Changing an antibody Fv against a Bacteroidales PbsX family transcriptional regulator

The target is a PbsX family transcriptional regulator from Bacteroidales, possibly a single domain of it: MNERINEKIKFSVTRWDETAIEEEREQFPVKKAHVEYELTGNLKGKAYVEYLLDYVNENRNDGHLSTANVLGFLVFEGEYKGEKCSFVASEQGLFDKGQLECPGKIIRGTGYFTDKKGQYSYAFEEEESYILLELN

The starting Fv, with heavy (H:) and light (L:) chains each numbered sequentially and target residues left unprefixed, is: VH: QVQLVQSGAEVKKTGSSVKVSCKASGYNFDDLWIHWVRQAPGQALEWMGHFNNEEDETKYNDKFKGRVTLTVDRSMSTAYMELSSLRSEDTAMYYCKTQWDYLSYWGQGTMVTVSS VL: DIVMTQSPDSLAVSLGERATINCKSSQSLNHIFPGGNVLTWYQQKPGQPPKLLIYWIDKRASGVPDRFSGSGSGTDFTLTISSLQAEDVAVYYCQNQYLGRITFGQGTKVEIK

A model of the two together, with the target as the first chain:
């Protein structure tokens, strides 16, 4: 199939653990985060993400009002339309006051994703979080 | 290790105003947001608003907007909550609180009793 | 605005038995990420300010006994006391903080049966 396939995949954050990479320093407080998502829909399963977070503005009073440059790798394990699969993607973007603009590119995978090219973005609508997946 | 120490109990008449103070220590006051929460006897906790020291801005719970004024004195590392046009329903324990790195720090509370 | 609703309003539990308190948000807290879900549990005894028990859904504050645990995601969150002790008689509150605003549940009174 040569046509672009678009999927809107609902997800929820099931784990978010941030730790300092080094002891606190005054400049450039980079942190890392181990993050887990649960995906439901045509792409169903778990995603494991390791983020590096370069806090441009860290709001210790309310973390949702922080601004950070984001870099990471996402590993998905589960099924696409019932077929067992997995993939690794890279992500680079910006978190800013509750909004994540962090496009991902699928690098390699298994099953359906063995030879698939693809990319995705995050969308946050009303009460829900989505991955907008584009497959080529 | 934020510590919050509030002013003493107050007894006020309806129609007057009260101003409660909250002195902060253990952190740089200019980086702290000071939230105010009240609790009428036997009732739930109710958020009133906060003062954002980083931006010199306030946010209020709409229920109290117009009667509550939140201010700070940076030289004294002290936040203030003033509630005007007091009614008997404003009888409550008033708390200041912060939240820093997801941890919550509370003042000891200030009892305000409003009588006619 | 996010509304936090607790259930039950009151709960009577025998000493040594399990107490379960639920907190439901009016909208999913998952899309409040990143930076994590800021879902907090407090214990309040008469005449005292609230005491932090659980932060970030399931992380125990310093000095909180292991019998207290938190769980949940999305709109549904739970505080569990695995083996109720006499000193656990109190009112328990859930709290959410989002974009500078704080919302409390209405509280759950826990008593000895």

Every structure and binding outcome here is predicted by computation, and none has been measured.

The first design, L:p.Gly35Tyr, is predicted to be neutral. In CDR-L1, the glycine only grazes Trp16 and Glu18, while tyrosine rests against Trp16. The added aromatic contact brings no evident advantage, so the starting Fv remains the incumbent, the best design so far.

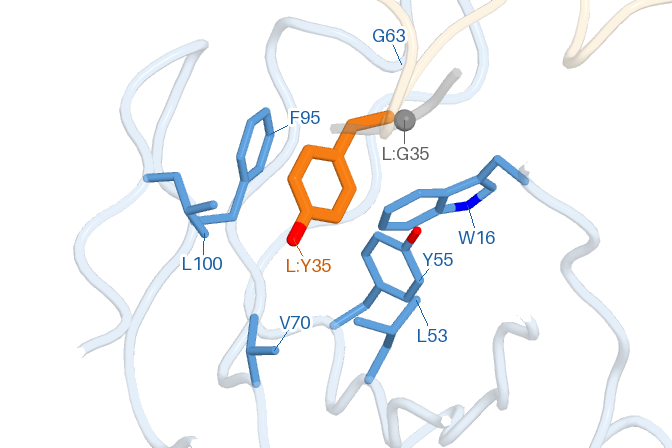
L:p.Gly35Tyr near Trp16, Tyr55 and Phe95, with the old side chain in gray, the new one in orange and target residues in blue. Throughout, dashed lines are the polar contacts of just the one model drawn; the discussion ignores those that don't recur across predictions.

L:p.Leu99Tyr, in CDR-L3, performs on a par with the incumbent in silico and is not kept. Both residues lie against His64 and Leu65 in a target loop and hydrogen-bond to Asp62 through the backbone. Either bulky side chain seems able to cover this patch.

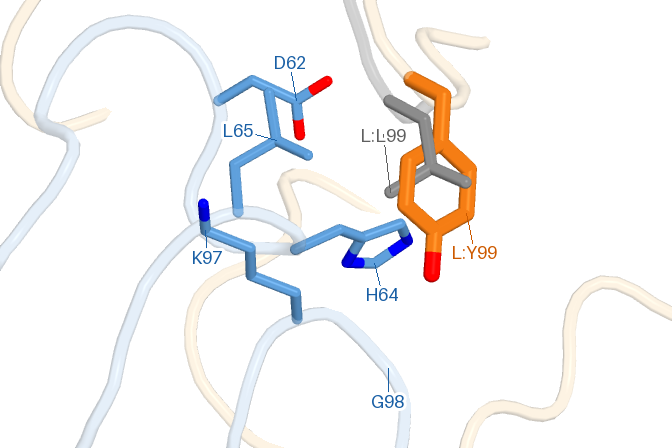
L:p.Leu99Tyr with Asp62, His64 and Leu65.

With L:p.Lys59Arg, the prediction is again neutral. This CDR-L2 position forms a salt bridge to Asp17 with either residue, as expected when one positive charge replaces another. Lysine stays.

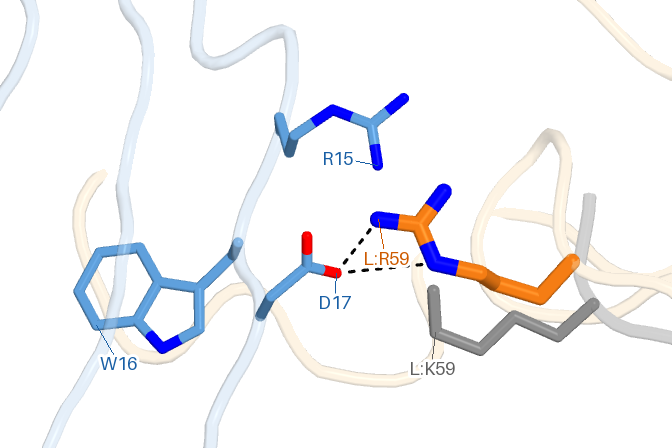
L:p.Lys59Arg beside Arg15, Trp16 and Asp17.

The paired change H:p.Tyr102Gly/L:p.Ile32Trp outperforms the incumbent in silico. In CDR-H3, H:Tyr102 only brushes Glu18, and glycine makes no lasting contact. In CDR-L1, L:Ile32 lies on His64, whereas tryptophan settles among Trp16, Tyr37, Tyr51, Val70, Phe95, Leu100 and Phe124 and hydrogen-bonds to Tyr37. Around it, L:Asn30 shifts from Ser12 to Val13, and L:Pro34 and L:Trp56 leave Trp16.

These target strands offer a hydrophobic, largely aromatic pocket, well suited to a broad indole ring with one hydrogen-bond donor. Filling it is a plausible source of the gain, but neither change is tested alone. Both carry forward.

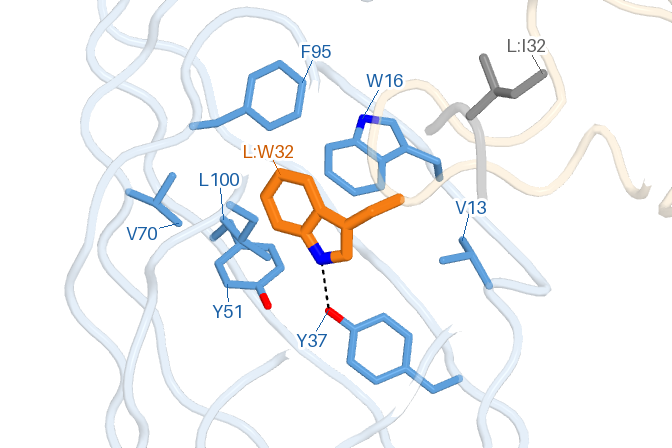
L:p.Ile32Trp among Trp16, Tyr37, Tyr51 and Phe95, with the old binder laid onto the new pose.

H:p.Trp33Thr/L:p.Pro34Leu is predicted to be deleterious. In CDR-H1, H:Trp33 covers Asn61, Asp62 and Leu65; the smaller threonine keeps only the Asn61 contacts, including the backbone hydrogen bond. In CDR-L1, leucine trades the proline's contact with His64 for Trp16, Leu53 and Phe95, while L:Asn30 loses Val13. Uncovering the target loop may cost more than leucine adds, though the two effects cannot be separated. Neither change is kept.

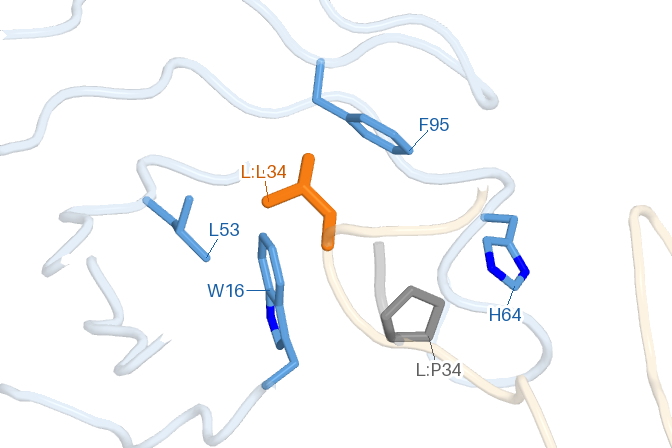
L:p.Pro34Leu with Trp16, Leu53, His64 and Phe95.

L:p.Tyr98Pro underperforms in silico and is dropped. The CDR-L3 tyrosine lies against His64, but proline has no stable contact with the target. Its neighbors also loosen, with L:Gln97 no longer resting on Asp62 and L:Leu99 losing its backbone hydrogen bond there. Removing the aromatic ring and constraining the backbone may both contribute, and a new hydrogen bond from L:Lys59 to the Trp16 backbone does not compensate.

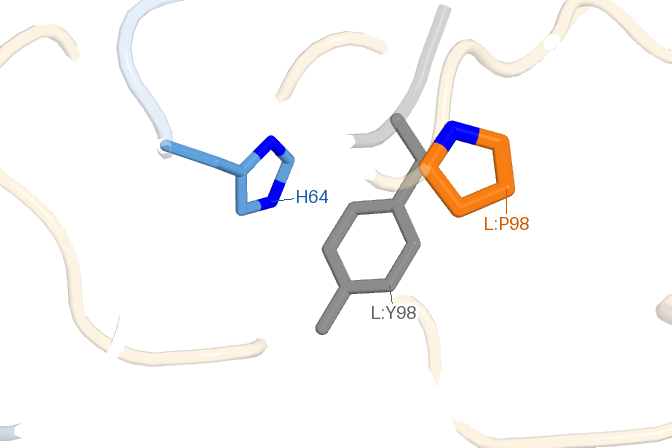
L:p.Tyr98Pro next to His64.

For L:p.Val38Leu, in CDR-L1, the predicted effect is neutral. Both aliphatic side chains touch His64. L:Gln97 gains a hydrogen bond to Asp62, but L:Leu99 loses its own, L:Tyr98 leaves His64 and L:Asn30 loses its bond to Val13. The extra carbon appears to reshuffle contacts without net benefit, and valine stays.

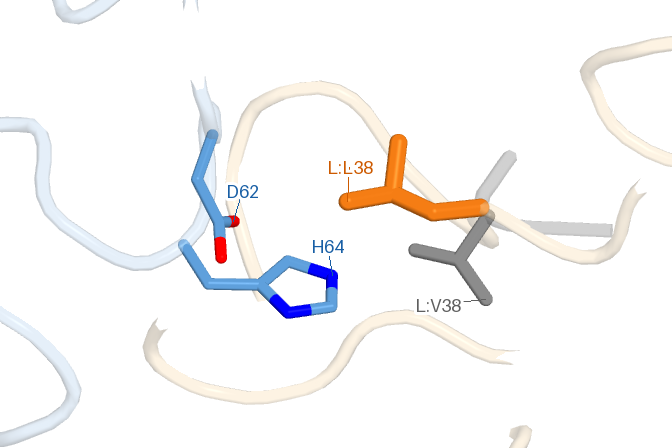
L:p.Val38Leu near Asp62 and His64.

H:p.Asp101Asn matches the incumbent in silico. The CDR-H3 aspartate forms a salt bridge with Arg60; asparagine substitutes a hydrogen bond and preserves both the packing and the backbone-to-backbone bond. The negative charge therefore seems dispensable when a similarly shaped polar group takes its place. The incumbent stands.

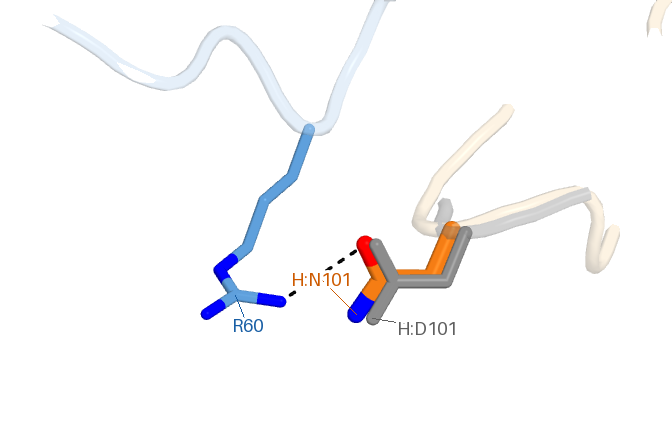
H:p.Asp101Asn facing Arg60.

The next design, L:p.Pro34His, is predicted to be beneficial. Where proline touches His64, histidine lies against Trp16 and hydrogen-bonds to Glu18. L:Trp32 also reaches Phe11, although L:Asn30 lets go of Val13. An imidazole can both pack on an aromatic ring and donate a hydrogen bond to a carboxylate, which probably suits this partly polar edge of the pocket. This design becomes the incumbent.

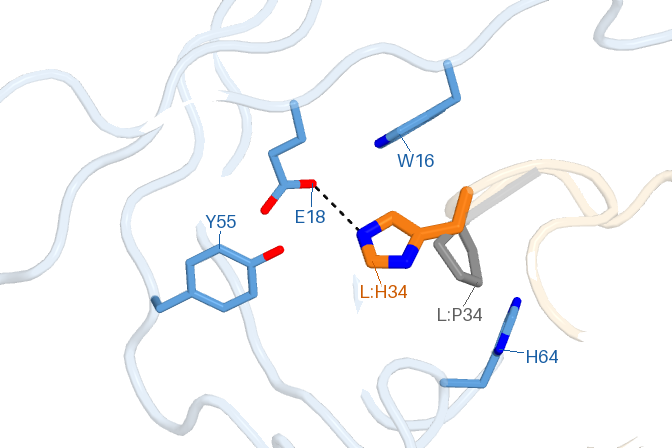
L:p.Pro34His with Trp16, Glu18, Tyr55 and His64.

L:p.Gly35Pro outperforms that design in silico and is carried forward. Glycine only skims Val13 and Trp16, while proline packs against both. L:His34 gains a hydrogen bond to Trp16, and L:Gln97 loses its packing on Asp62. Since tyrosine here also reaches Trp16 yet is neutral, proline may help by stiffening CDR-L1 in a useful shape. The comparison is imperfect, because the tyrosine design lacks L:Trp32 and L:His34.

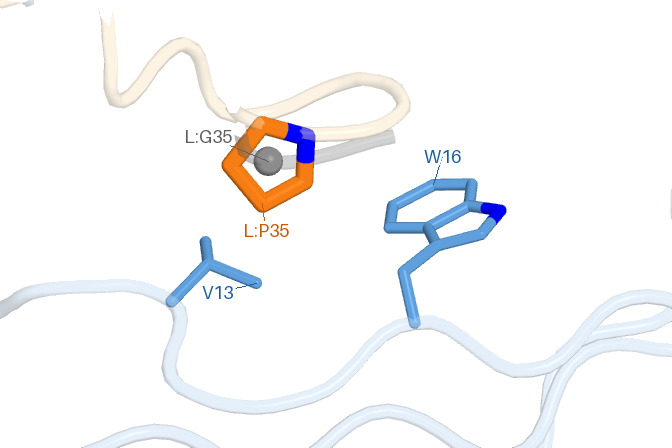
L:p.Gly35Pro beside Val13 and Trp16.

A neutral prediction follows for H:p.Asp31Glu. This CDR-H1 residue hydrogen-bonds to Asn61 through its backbone in both designs, so lengthening the acidic side chain presumably has little to act on. Aspartate is retained.

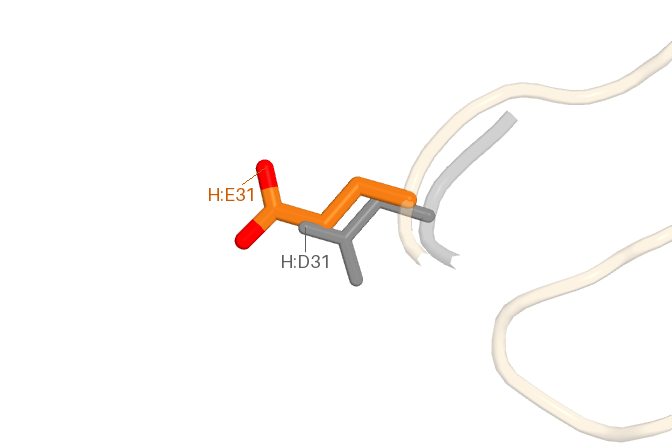
H:p.Asp31Glu, with no target residue close enough to be drawn.

L:p.Leu99Tyr/L:p.Gly100Asn underperforms by a wide margin in silico. Both CDR-L3 positions keep their backbone hydrogen bonds to Asp62, but tyrosine now touches only His64, where leucine also covers Leu65. In CDR-L1, L:Phe33 loses its backbone bond to His64, and L:His34 loses its bond to Trp16 and its packing on Glu18. Tyrosine alone is neutral in the starting Fv, which casts suspicion on replacing the small, flexible glycine. The background has changed since then, however, so the cause remains uncertain. Both changes are discarded.

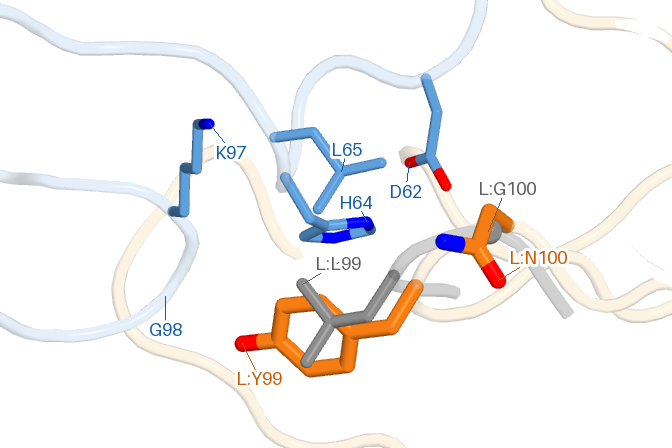
L:p.Leu99Tyr/L:p.Gly100Asn with Asp62, His64 and Leu65.

L:p.Leu99Ser is predicted to be strongly deleterious. Serine preserves the backbone bond to Asp62 but gives up the leucine's packing on His64 and Leu65. Farther away, L:Trp32 loses Phe11 and L:His34 loses its hydrogen bonds to Trp16 and Glu18. A small polar side chain apparently cannot cover the patch as leucine does, or as tyrosine does in the starting Fv. Leucine stays.

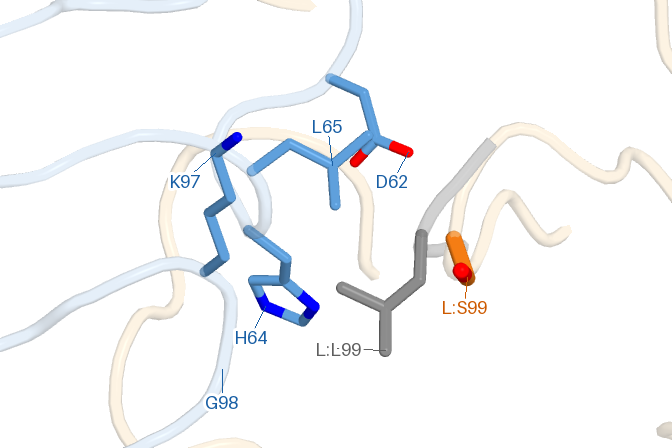
L:p.Leu99Ser with Asp62, His64 and Leu65.

With L:p.Tyr98Ile, the design underperforms heavily in silico, and the change is set aside. Isoleucine makes only glancing contact with Asp62 and His64, in place of the tyrosine's packing on His64. Together with the proline result, this suggests that a flat ring matters more than hydrophobicity alone, although the contacts do not fully explain so large a drop.

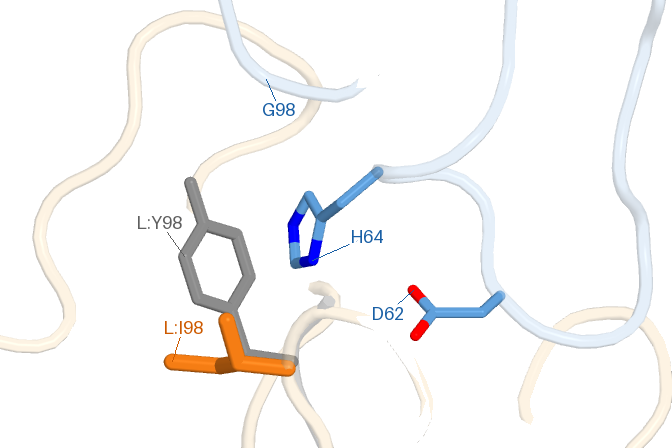
L:p.Tyr98Ile near Asp62, His64 and Gly98.

L:p.His31Asn, in CDR-L1, is predicted to be markedly deleterious. The histidine rests on His64, whereas asparagine merely brushes Val13. L:Phe33 also loses its packing and backbone bond to His64, and L:His34 loses its bond to Trp16. New contacts from L:His34 to Val13 and L:Lys59 to Asp17 do not offset this. The ring of L:His31 may help hold CDR-L1 against the target loop, and it is retained.

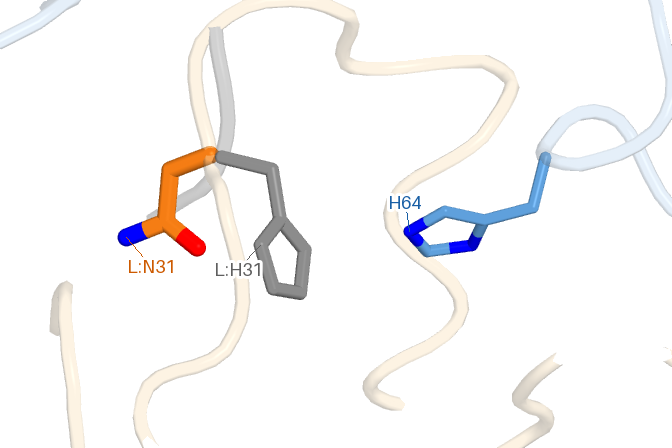
L:p.His31Asn next to His64.

The best design overall carries H:p.Tyr102Gly/L:p.Ile32Trp/L:p.Pro34His/L:p.Gly35Pro. It far outperforms the starting Fv in silico, and its interface is predicted with confidence.

Its sequence is: VH: QVQLVQSGAEVKKTGSSVKVSCKASGYNFDDLWIHWVRQAPGQALEWMGHFNNEEDETKYNDKFKGRVTLTVDRSMSTAYMELSSLRSEDTAMYYCKTQWDGLSYWGQGTMVTVSS VL: DIVMTQSPDSLAVSLGERATINCKSSQSLNHWFHPGNVLTWYQQKPGQPPKLLIYWIDKRASGVPDRFSGSGSGTDFTLTISSLQAEDVAVYYCQNQYLGRITFGQGTKVEIK

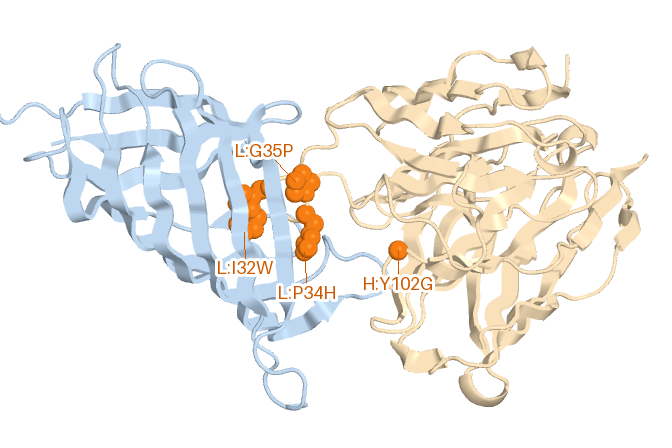
The whole final complex, with the target in pale blue, the binder in pale orange and side chains that differ from the start as orange spheres.

The predictions favor a binder that grips both the target's hydrophobic strands and its loop from Arg60 to Leu65. On the strands, they favor a large aromatic in the pocket, as with L:Trp32, which arrives together with H:Gly102. Beside it, L:Phe33 spans Trp16, Phe95 and His64, the polar ring of L:His34 engages Trp16 and Glu18, and the compact, rigid L:Pro35 meets Val13 and Trp16.

On the loop, the models favor rings at L:His31 and L:Tyr98 against His64, and a bulky side chain such as L:Leu99 over His64 and Leu65. H:Trp33 and L:Gly100 are safest left alone, though each is changed only as part of a pair. H:Trp100 and H:Asp101 cover Arg60, while backbone hydrogen bonds secure Asn61 and Asp62. Conservative swaps at H:Asp31, H:Asp101, L:Val38 and L:Lys59 make little predicted difference. What to avoid most, in these predictions, is removing the rings or bulk that surround His64.